Scientist: A tryptophan sits on a helix in this site, offering a broad ring to a binder. The target is acylphosphatase from Thermovirga, or possibly one domain of it, and the binder is a 94-residue minibinder.

Target: MSQKAAHVRIIGHVQGVGFRWQAMLLARSLNIDGWIRNCQDGTVEAFIQGEKDAVTQMLQWLKIGPPRAKVEALEVSWCETGHEIKGFNIIG

Starting binder: MRRRRVSSTAGGVTLVAELSDDRVKIFRPGEDANRDALAYFVRRDGRWSLYDPYDKTGESEPVEAGLTAEALAELVAEALALSVAELLAILRRR

Backbone model:
Amino acid sequence: MSQKAAHVRIIGHVQGVGFRWQAMLLARSLNIDGWIRNCQDGTVEAFIQGEKDAVTQMLQWLKIGPPRAKVEALEVSWCETGHEIKGFNIIG
Amino acid sequence: MRRRRVSSTAGGVTLVAELSDDRVKIFRPGEDANRDALAYFVRRDGRWSLYDPYDKTGESEPVEAGLTAEALAELVAEALALSVAELLAILRRR
Repeated sequence: MSQKAAHVRIIGHVQGVGFRWQAMLLARSLNIDGWIRNCQDGTVEAFIQGEKDAVTQMLQWLKIGPPRAKVEALEVSWCETGHEIKGFNIIG
Repeated sequence: MRRRRVSSTAGGVTLVAELSDDRVKIFRPGEDANRDALAYFVRRDGRWSLYDPYDKTGESEPVEAGLTAEALAELVAEALALSVAELLAILRRR
């Protein structure tokens, strides 16, 4: 019912710091479906879909990341829900 | 020491944990487990450290250090979408 979906690009010192791992654990605990990957340009990219409050909480964490991350910017593109992705996984 | 593998499928994705006395790797089947592991744990002096596999070959610091074996088991079980009891039961099987 109160579902949200977003594509997210995470910019900063965000690779090699456990970002994808901690994101996966959090997303699964929040019942968020989607994926996360490292990009060749040094950014991290994610898709998240779930309950409105869970997605909001996930985005708030993504702005910070794990302790060794330095998130400089978060680019959020909201999109339609209903994607048939189940579970949250690291894909790259 | 003897290497053990535990696999689990959740949400259409299969993950494998490969465990030895001092190493744990978590990866997807069919990927290069050395380059493309999702998580890499190393034991030293009775404690475990988690490394981001992208940086495991560099001079980066661990993502998490000082983990007990119990904390490690909890993290591995969570990644595989198993309870700790389920994980331990699988590891006891031959």

How do they meet?

Colleague: Every structure and binding effect here is computed, with none measured. That tryptophan, the target's Trp21, lies against the binder's Ile26, Ala39, Phe41, Leu50 and Ala79. Nearby, the binder's Asp52 meets the target loop from Gly16 to Gly18.

Scientist: What happens with Ala39 to Ser, in the fourth strand, plus Leu75 to Ile, in the first helix?

Colleague: That design underperforms badly in silico. Ala39 rests on the target's Trp21 and Leu75 on its Leu25, but the variant has no reliable pose. A hydroxyl beside the ring or a beta-branched residue in the helix could be responsible.

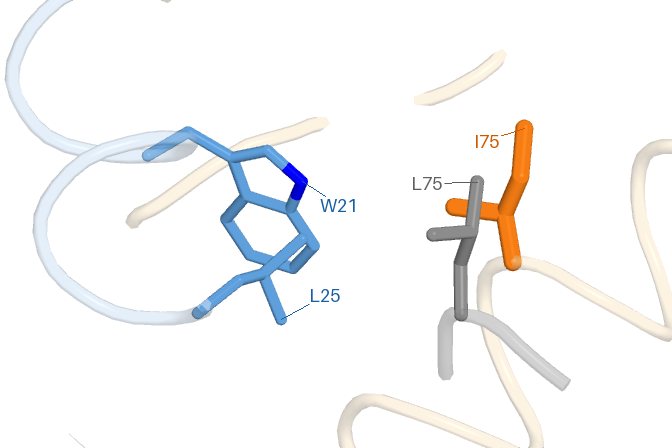
Leu75 to Ile near the target's Trp21 and Leu25, with the old side chain gray, the new one orange and target residues blue. These views use one predicted model apiece and draw its polar contacts as dashes; a bond that most other predictions lack is treated as absent in the text.

Scientist: And Glu64 to Asp, in a loop?

Colleague: It comes out behind in the prediction. Glu64 only grazes the target's Gln22, which hardly explains why shortening it leaves the binding mode uncertain.

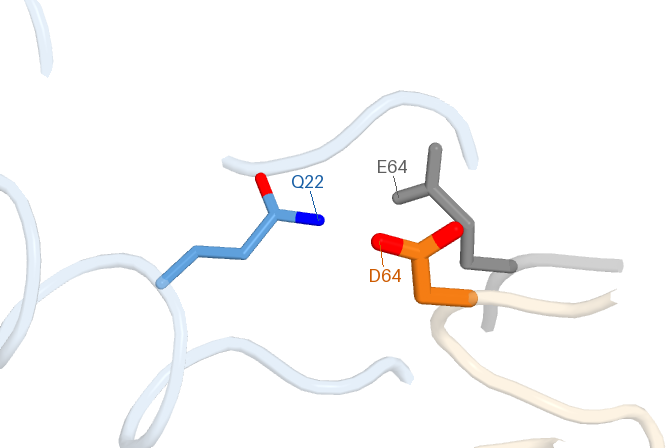
Glu64 to Asp beside the target's Gln22.

Scientist: What about Ala79 to Phe, in the first helix?

Colleague: This underperforms in silico. Ala79 touches the target's Trp21, and its backbone hydrogen-bonds to the target's Arg28. With Phe, no dependable pose emerges, perhaps because a ring cannot fit where a methyl does.

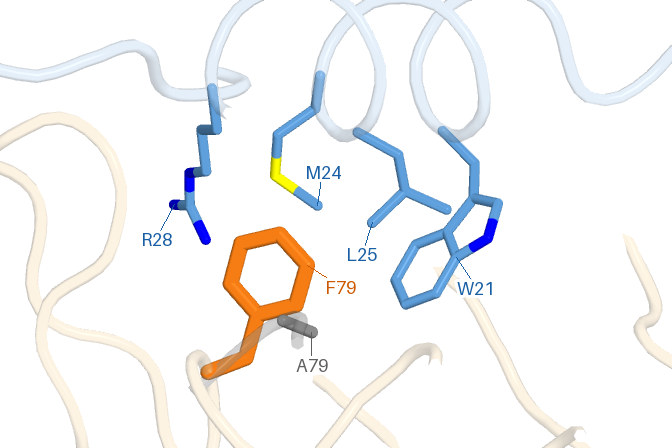
Ala79 to Phe, overlaid on the parent pose, with the target's Trp21, Leu25 and Arg28.

Scientist: Take the binder's loop residue Arg28 to Lys, with Leu50 to Ala in the fifth strand.

Colleague: The pair falls far behind in the prediction. The arginine hydrogen-bonds to the backbone of the target's Ile91, and Leu50 covers part of its Trp21. The variant cannot be placed with confidence. Lys keeps the charge with fewer hydrogen-bonding options, while Ala gives up nonpolar surface, and either might matter.

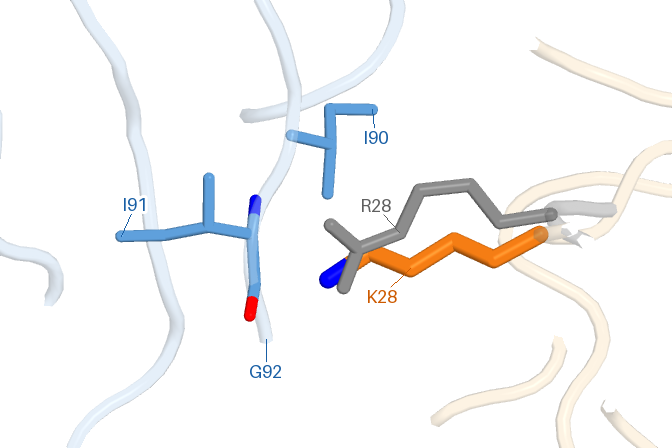
The binder's Arg28 to Lys, overlaid on the parent pose, near the target's Ile90 and Ile91.

Scientist: How about two loop substitutions, Asp52 to Tyr and Asp55 to Thr?

Colleague: They underperform heavily in silico. Asp52 hydrogen-bonds to the backbone of the target's Val17 and Gly18 and forms a salt bridge with its Arg20, while Asp55 leans on its Gly16. The variant has no trustworthy pose. Losing the Asp52 carboxylate is a plausible cause, though this design does not isolate it.

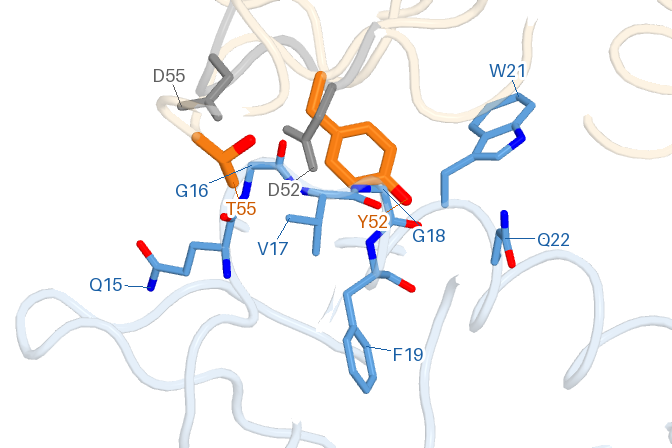
Asp52 to Tyr and Asp55 to Thr, overlaid on the parent pose, by the target's Gly16, Val17 and Gly18.

Scientist: What does Ala79 to Gln do?

Colleague: It lands well behind in the prediction. Alanine's fit against the target's Trp21 gives way to an unresolved pose. Gln is flexible, but probably too long or too polar for that spot.

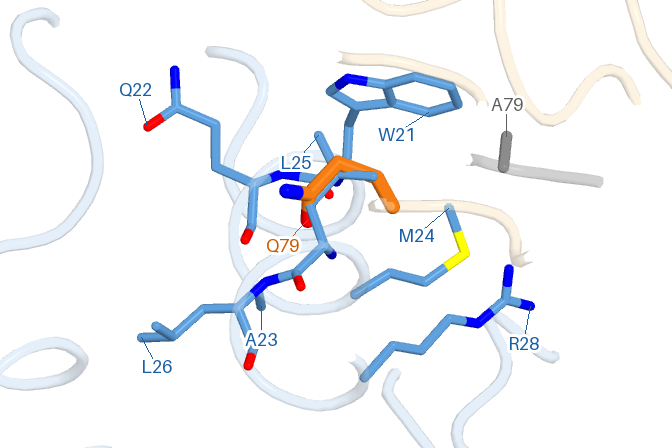
Ala79 to Gln, overlaid on the parent pose, among the target's Trp21, Met24, Leu25 and Arg28.

Scientist: And Asp55 to Ser?

Colleague: It outperforms in silico and becomes the parent sequence. Asp sits against the target's Gly16, whereas Ser only brushes it. With no contact gained, the benefit may come from removing a negative charge close to the binder's Asp52.

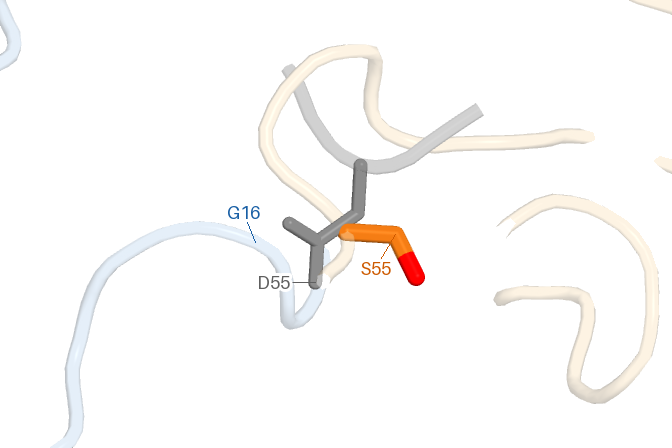
Asp55 to Ser beside the target's Gly16.

Scientist: What about Ala17 to Leu, in the second strand?

Colleague: The prediction puts it behind. Ala17 has no stable contact with the target, yet Leu leaves the pose in doubt. The interface offers no explanation, though extra bulk might disturb the binder's own fold.

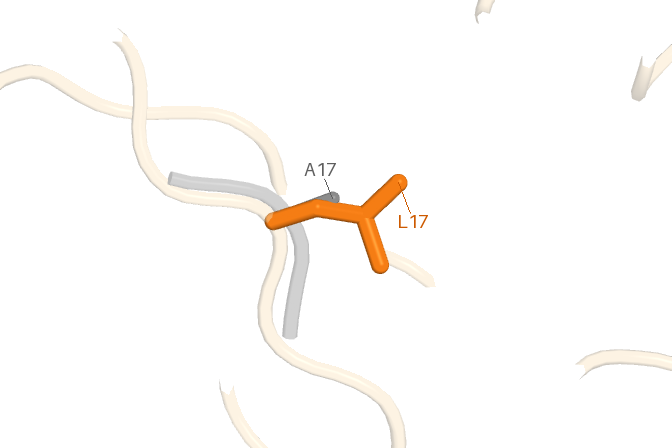
Ala17 to Leu, overlaid on the parent pose, with no target residue close enough to draw.

Scientist: How does Ala79 to Trp fare?

Colleague: It underperforms by a wide margin in silico. Alanine nestles against the target's Trp21, but the Trp variant finds no convincing placement. As with Phe and Gln, I suspect crowding.

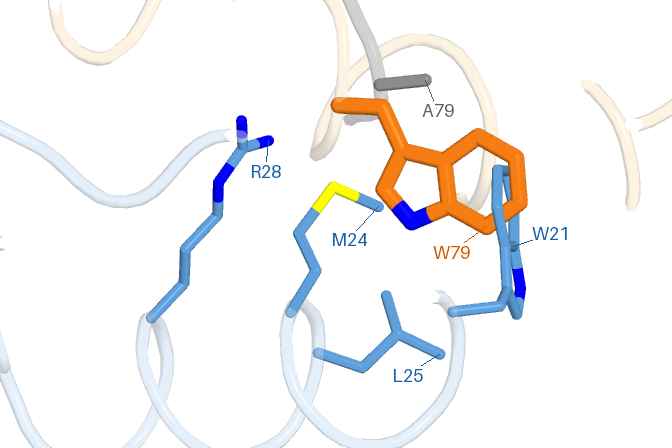
Ala79 to Trp, overlaid on the parent pose, with the target's Trp21, Leu25 and Arg28.

Scientist: And the binder's Arg28 to Asn?

Colleague: It comes out about level in the prediction, so the parent sequence stays. In this parent the arginine only skims the target's Ile91, while Asn hydrogen-bonds to the backbone of its Ile90. The binder's Val13 and Leu15 also reach the target's Arg28 and Met24, respectively. Extra contacts need not improve a design.

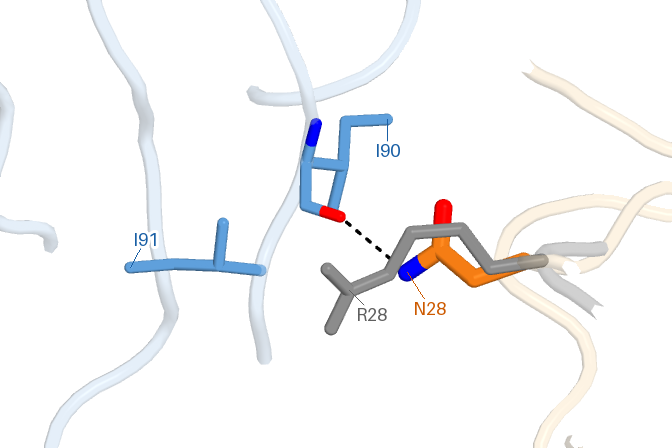
The binder's Arg28 to Asn near the target's Ile90 and Ile91, with the old binder overlaid on the new pose.

Scientist: Consider Tyr54 to Thr, in a loop, with Glu78 to Ala in the first helix.

Colleague: This design comes out ahead in the prediction, and both substitutions join the parent sequence. Tyr54 lies on the target's Arg20 and Asn38; Thr instead hydrogen-bonds to the backbone of its Gly16, and the binder's Ser55 settles against that glycine. Ala78 loses glutamate's contact with the target's Leu25 but keeps the backbone bond to its Arg28. A small polar residue may suit the target loop better, but neither substitution can take sole credit.

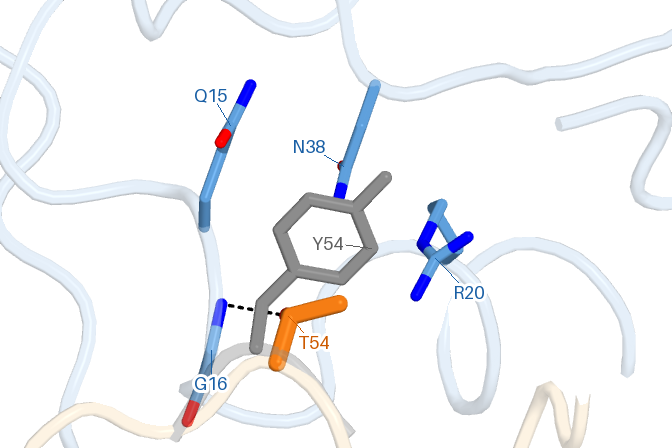
Tyr54 to Thr with the target's Gly16, Arg20 and Asn38.

Scientist: What of Leu50 to Ala with Asp52 to Asn?

Colleague: It underperforms severely in silico. Leu50 covers the target's Trp21 and Asp52 grips the target loop, but no clear pose survives the change. Asn keeps the shape of Asp without the charge that pairs with the target's Arg20. Still, the smaller residue at 50 could equally be the cause.

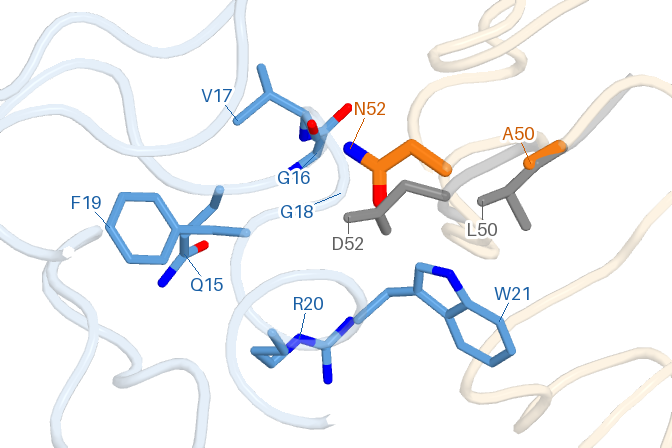
Asp52 to Asn and Leu50 to Ala, overlaid on the parent pose, near the target's Val17, Gly18, Arg20 and Trp21.

Scientist: And Leu75 to Gln?

Colleague: It outperforms in silico and is carried forward. Leu75 makes only glancing contact with the target's Trp21 and Leu25 in this parent. Gln hydrogen-bonds to the first and rests on the second, so its amide probably satisfies the indole NH. The binder's Pro62 gains a backbone bond to the target's Arg68, although the binder's Glu61 loses its salt bridge there and the binder's Arg28 loses a bond to the target's Ile91.

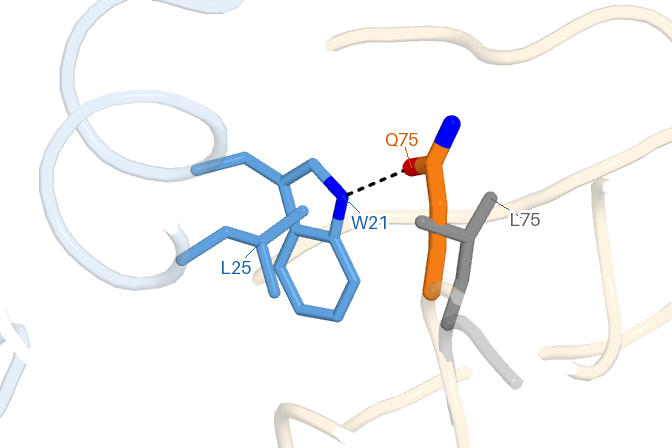
Leu75 to Gln with the target's Trp21 and Leu25.

Scientist: What about Ala10 to His, in the first strand, with Asn34 to Asp in a loop?

Colleague: The prediction is essentially unchanged, and neither is kept. Ala10 hardly reaches the target's Arg28; His lies against that residue and the target's Gly87, with a backbone bond to its Asn89. Position 34 has no lasting target contact either way. The added contacts bring no evident net gain.

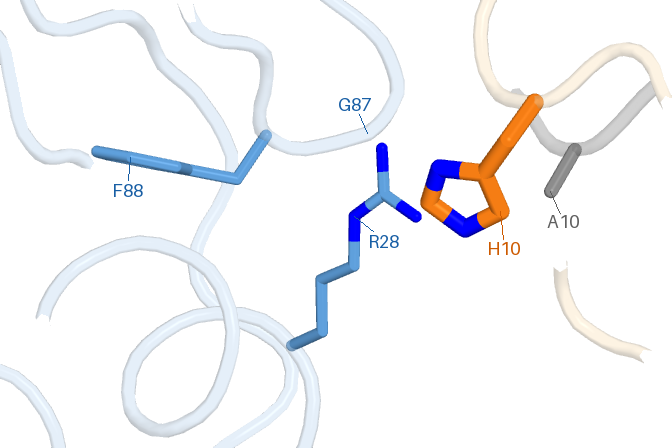
Ala10 to His near the target's Arg28, Gly87 and Phe88.

Scientist: How does Gln75 to Phe compare?

Colleague: It comes out far behind in the prediction. Phe touches the target's Trp21 and Leu25 but cannot make glutamine's hydrogen bond. The binder's Asp52 and Thr54 also lose backbone bonds to the target's Val17 and Gly16, respectively. New polar contacts with the target's Arg20, Gln22 and Arg68 apparently fail to compensate.

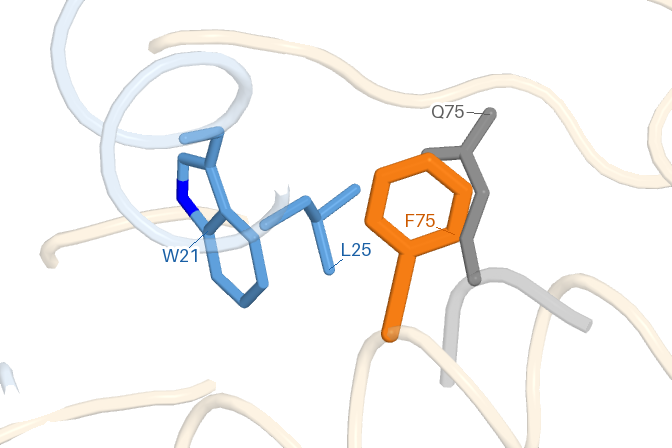
Gln75 to Phe with the target's Trp21 and Leu25.

Scientist: And Ala78 to Tyr?

Colleague: In silico, it underperforms sharply. Ala78 lightly touches the target's Leu25 and Arg28. With Tyr the binder adopts a different pose, placing the ring against the target's Gln22, Pro66 and Pro67 and hydrogen-bonding to its Trp61. The original arrangement may have no room for it.

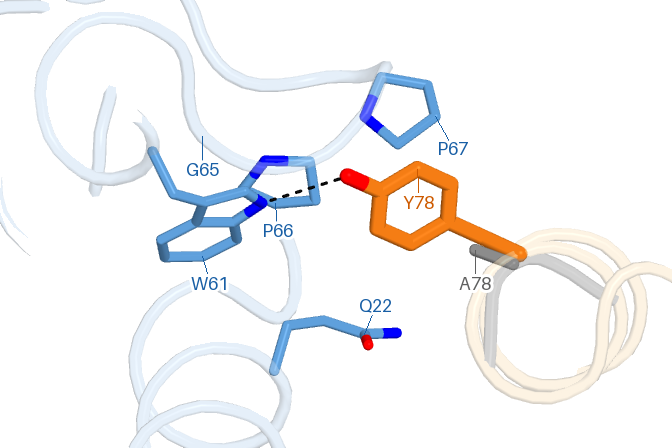
Ala78 to Tyr near the target's Gln22, Trp61, Pro66 and Pro67, with the old binder overlaid on the new pose.

Scientist: What happens with Ala79 to Ser?

Colleague: The prediction puts it far behind. Ser keeps both the contact with the target's Trp21 and the backbone bond to its Arg28, so the contacts do not explain the drop. A hydroxyl may be costly to bury here, suggesting that polarity matters as well as size.

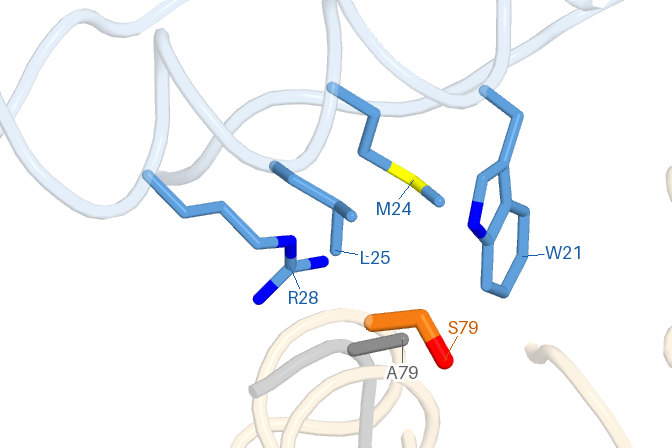
Ala79 to Ser among the target's Trp21, Met24, Leu25 and Arg28.

Scientist: And Leu50 to Thr?

Colleague: It underperforms greatly in silico. Leu reaches the target's Trp21, whereas Thr makes no consistent target contact, and the binder's Thr54 loses its bond to the target's Gly16. Together with the designs carrying Ala50, this suggests the position needs nonpolar reach.

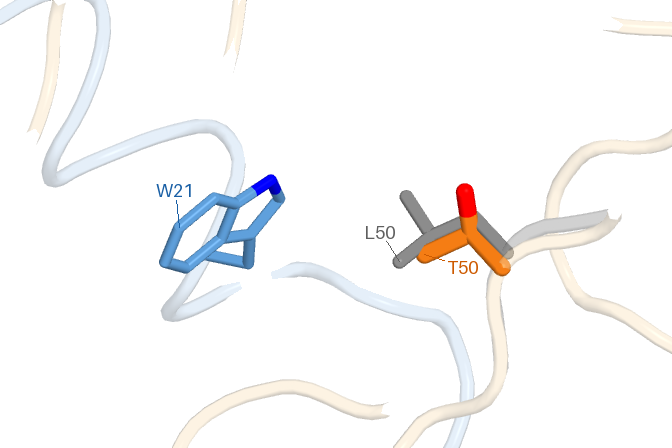
Leu50 to Thr beside the target's Trp21.

Scientist: Which design is best overall?

Colleague: The one combining Tyr54 to Thr, Asp55 to Ser, Leu75 to Gln and Glu78 to Ala. It comes out far ahead of the start in the prediction, with a confidently modelled interface.

Its sequence is: MRRRRVSSTAGGVTLVAELSDDRVKIFRPGEDANRDALAYFVRRDGRWSLYDPTSKTGESEPVEAGLTAEALAEQVAAALALSVAELLAILRRR

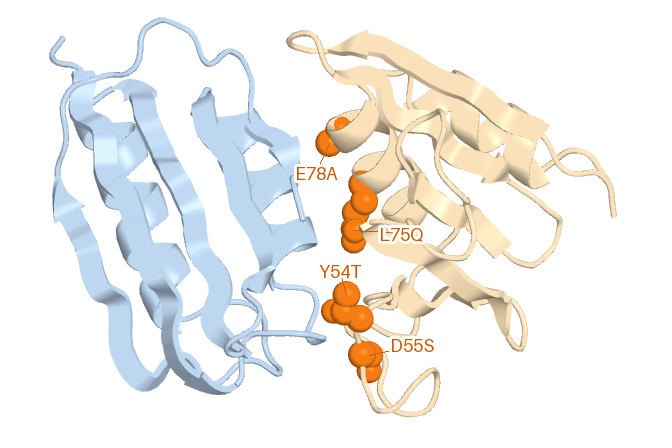
The final complex, with the target pale blue, the binder pale orange and side chains that differ from the start as orange spheres.

Scientist: So what does this target want from a binder?

Colleague: The predictions favor a close nonpolar setting for the target's Trp21, with Leu at binder position 50 and Ala at 79, alongside Ile26, Ala39 and Phe41. They favor Gln at 75 to hydrogen-bond to that ring. At the target's Gly16 to Arg20, they favor small polar binder residues: Thr54, Ser55 and Asp52, although Asp52 is only ever replaced alongside another substitution. They disfavor aromatic rings at 75, 78 and 79, a polar residue at 79, and a shorter side chain at 50.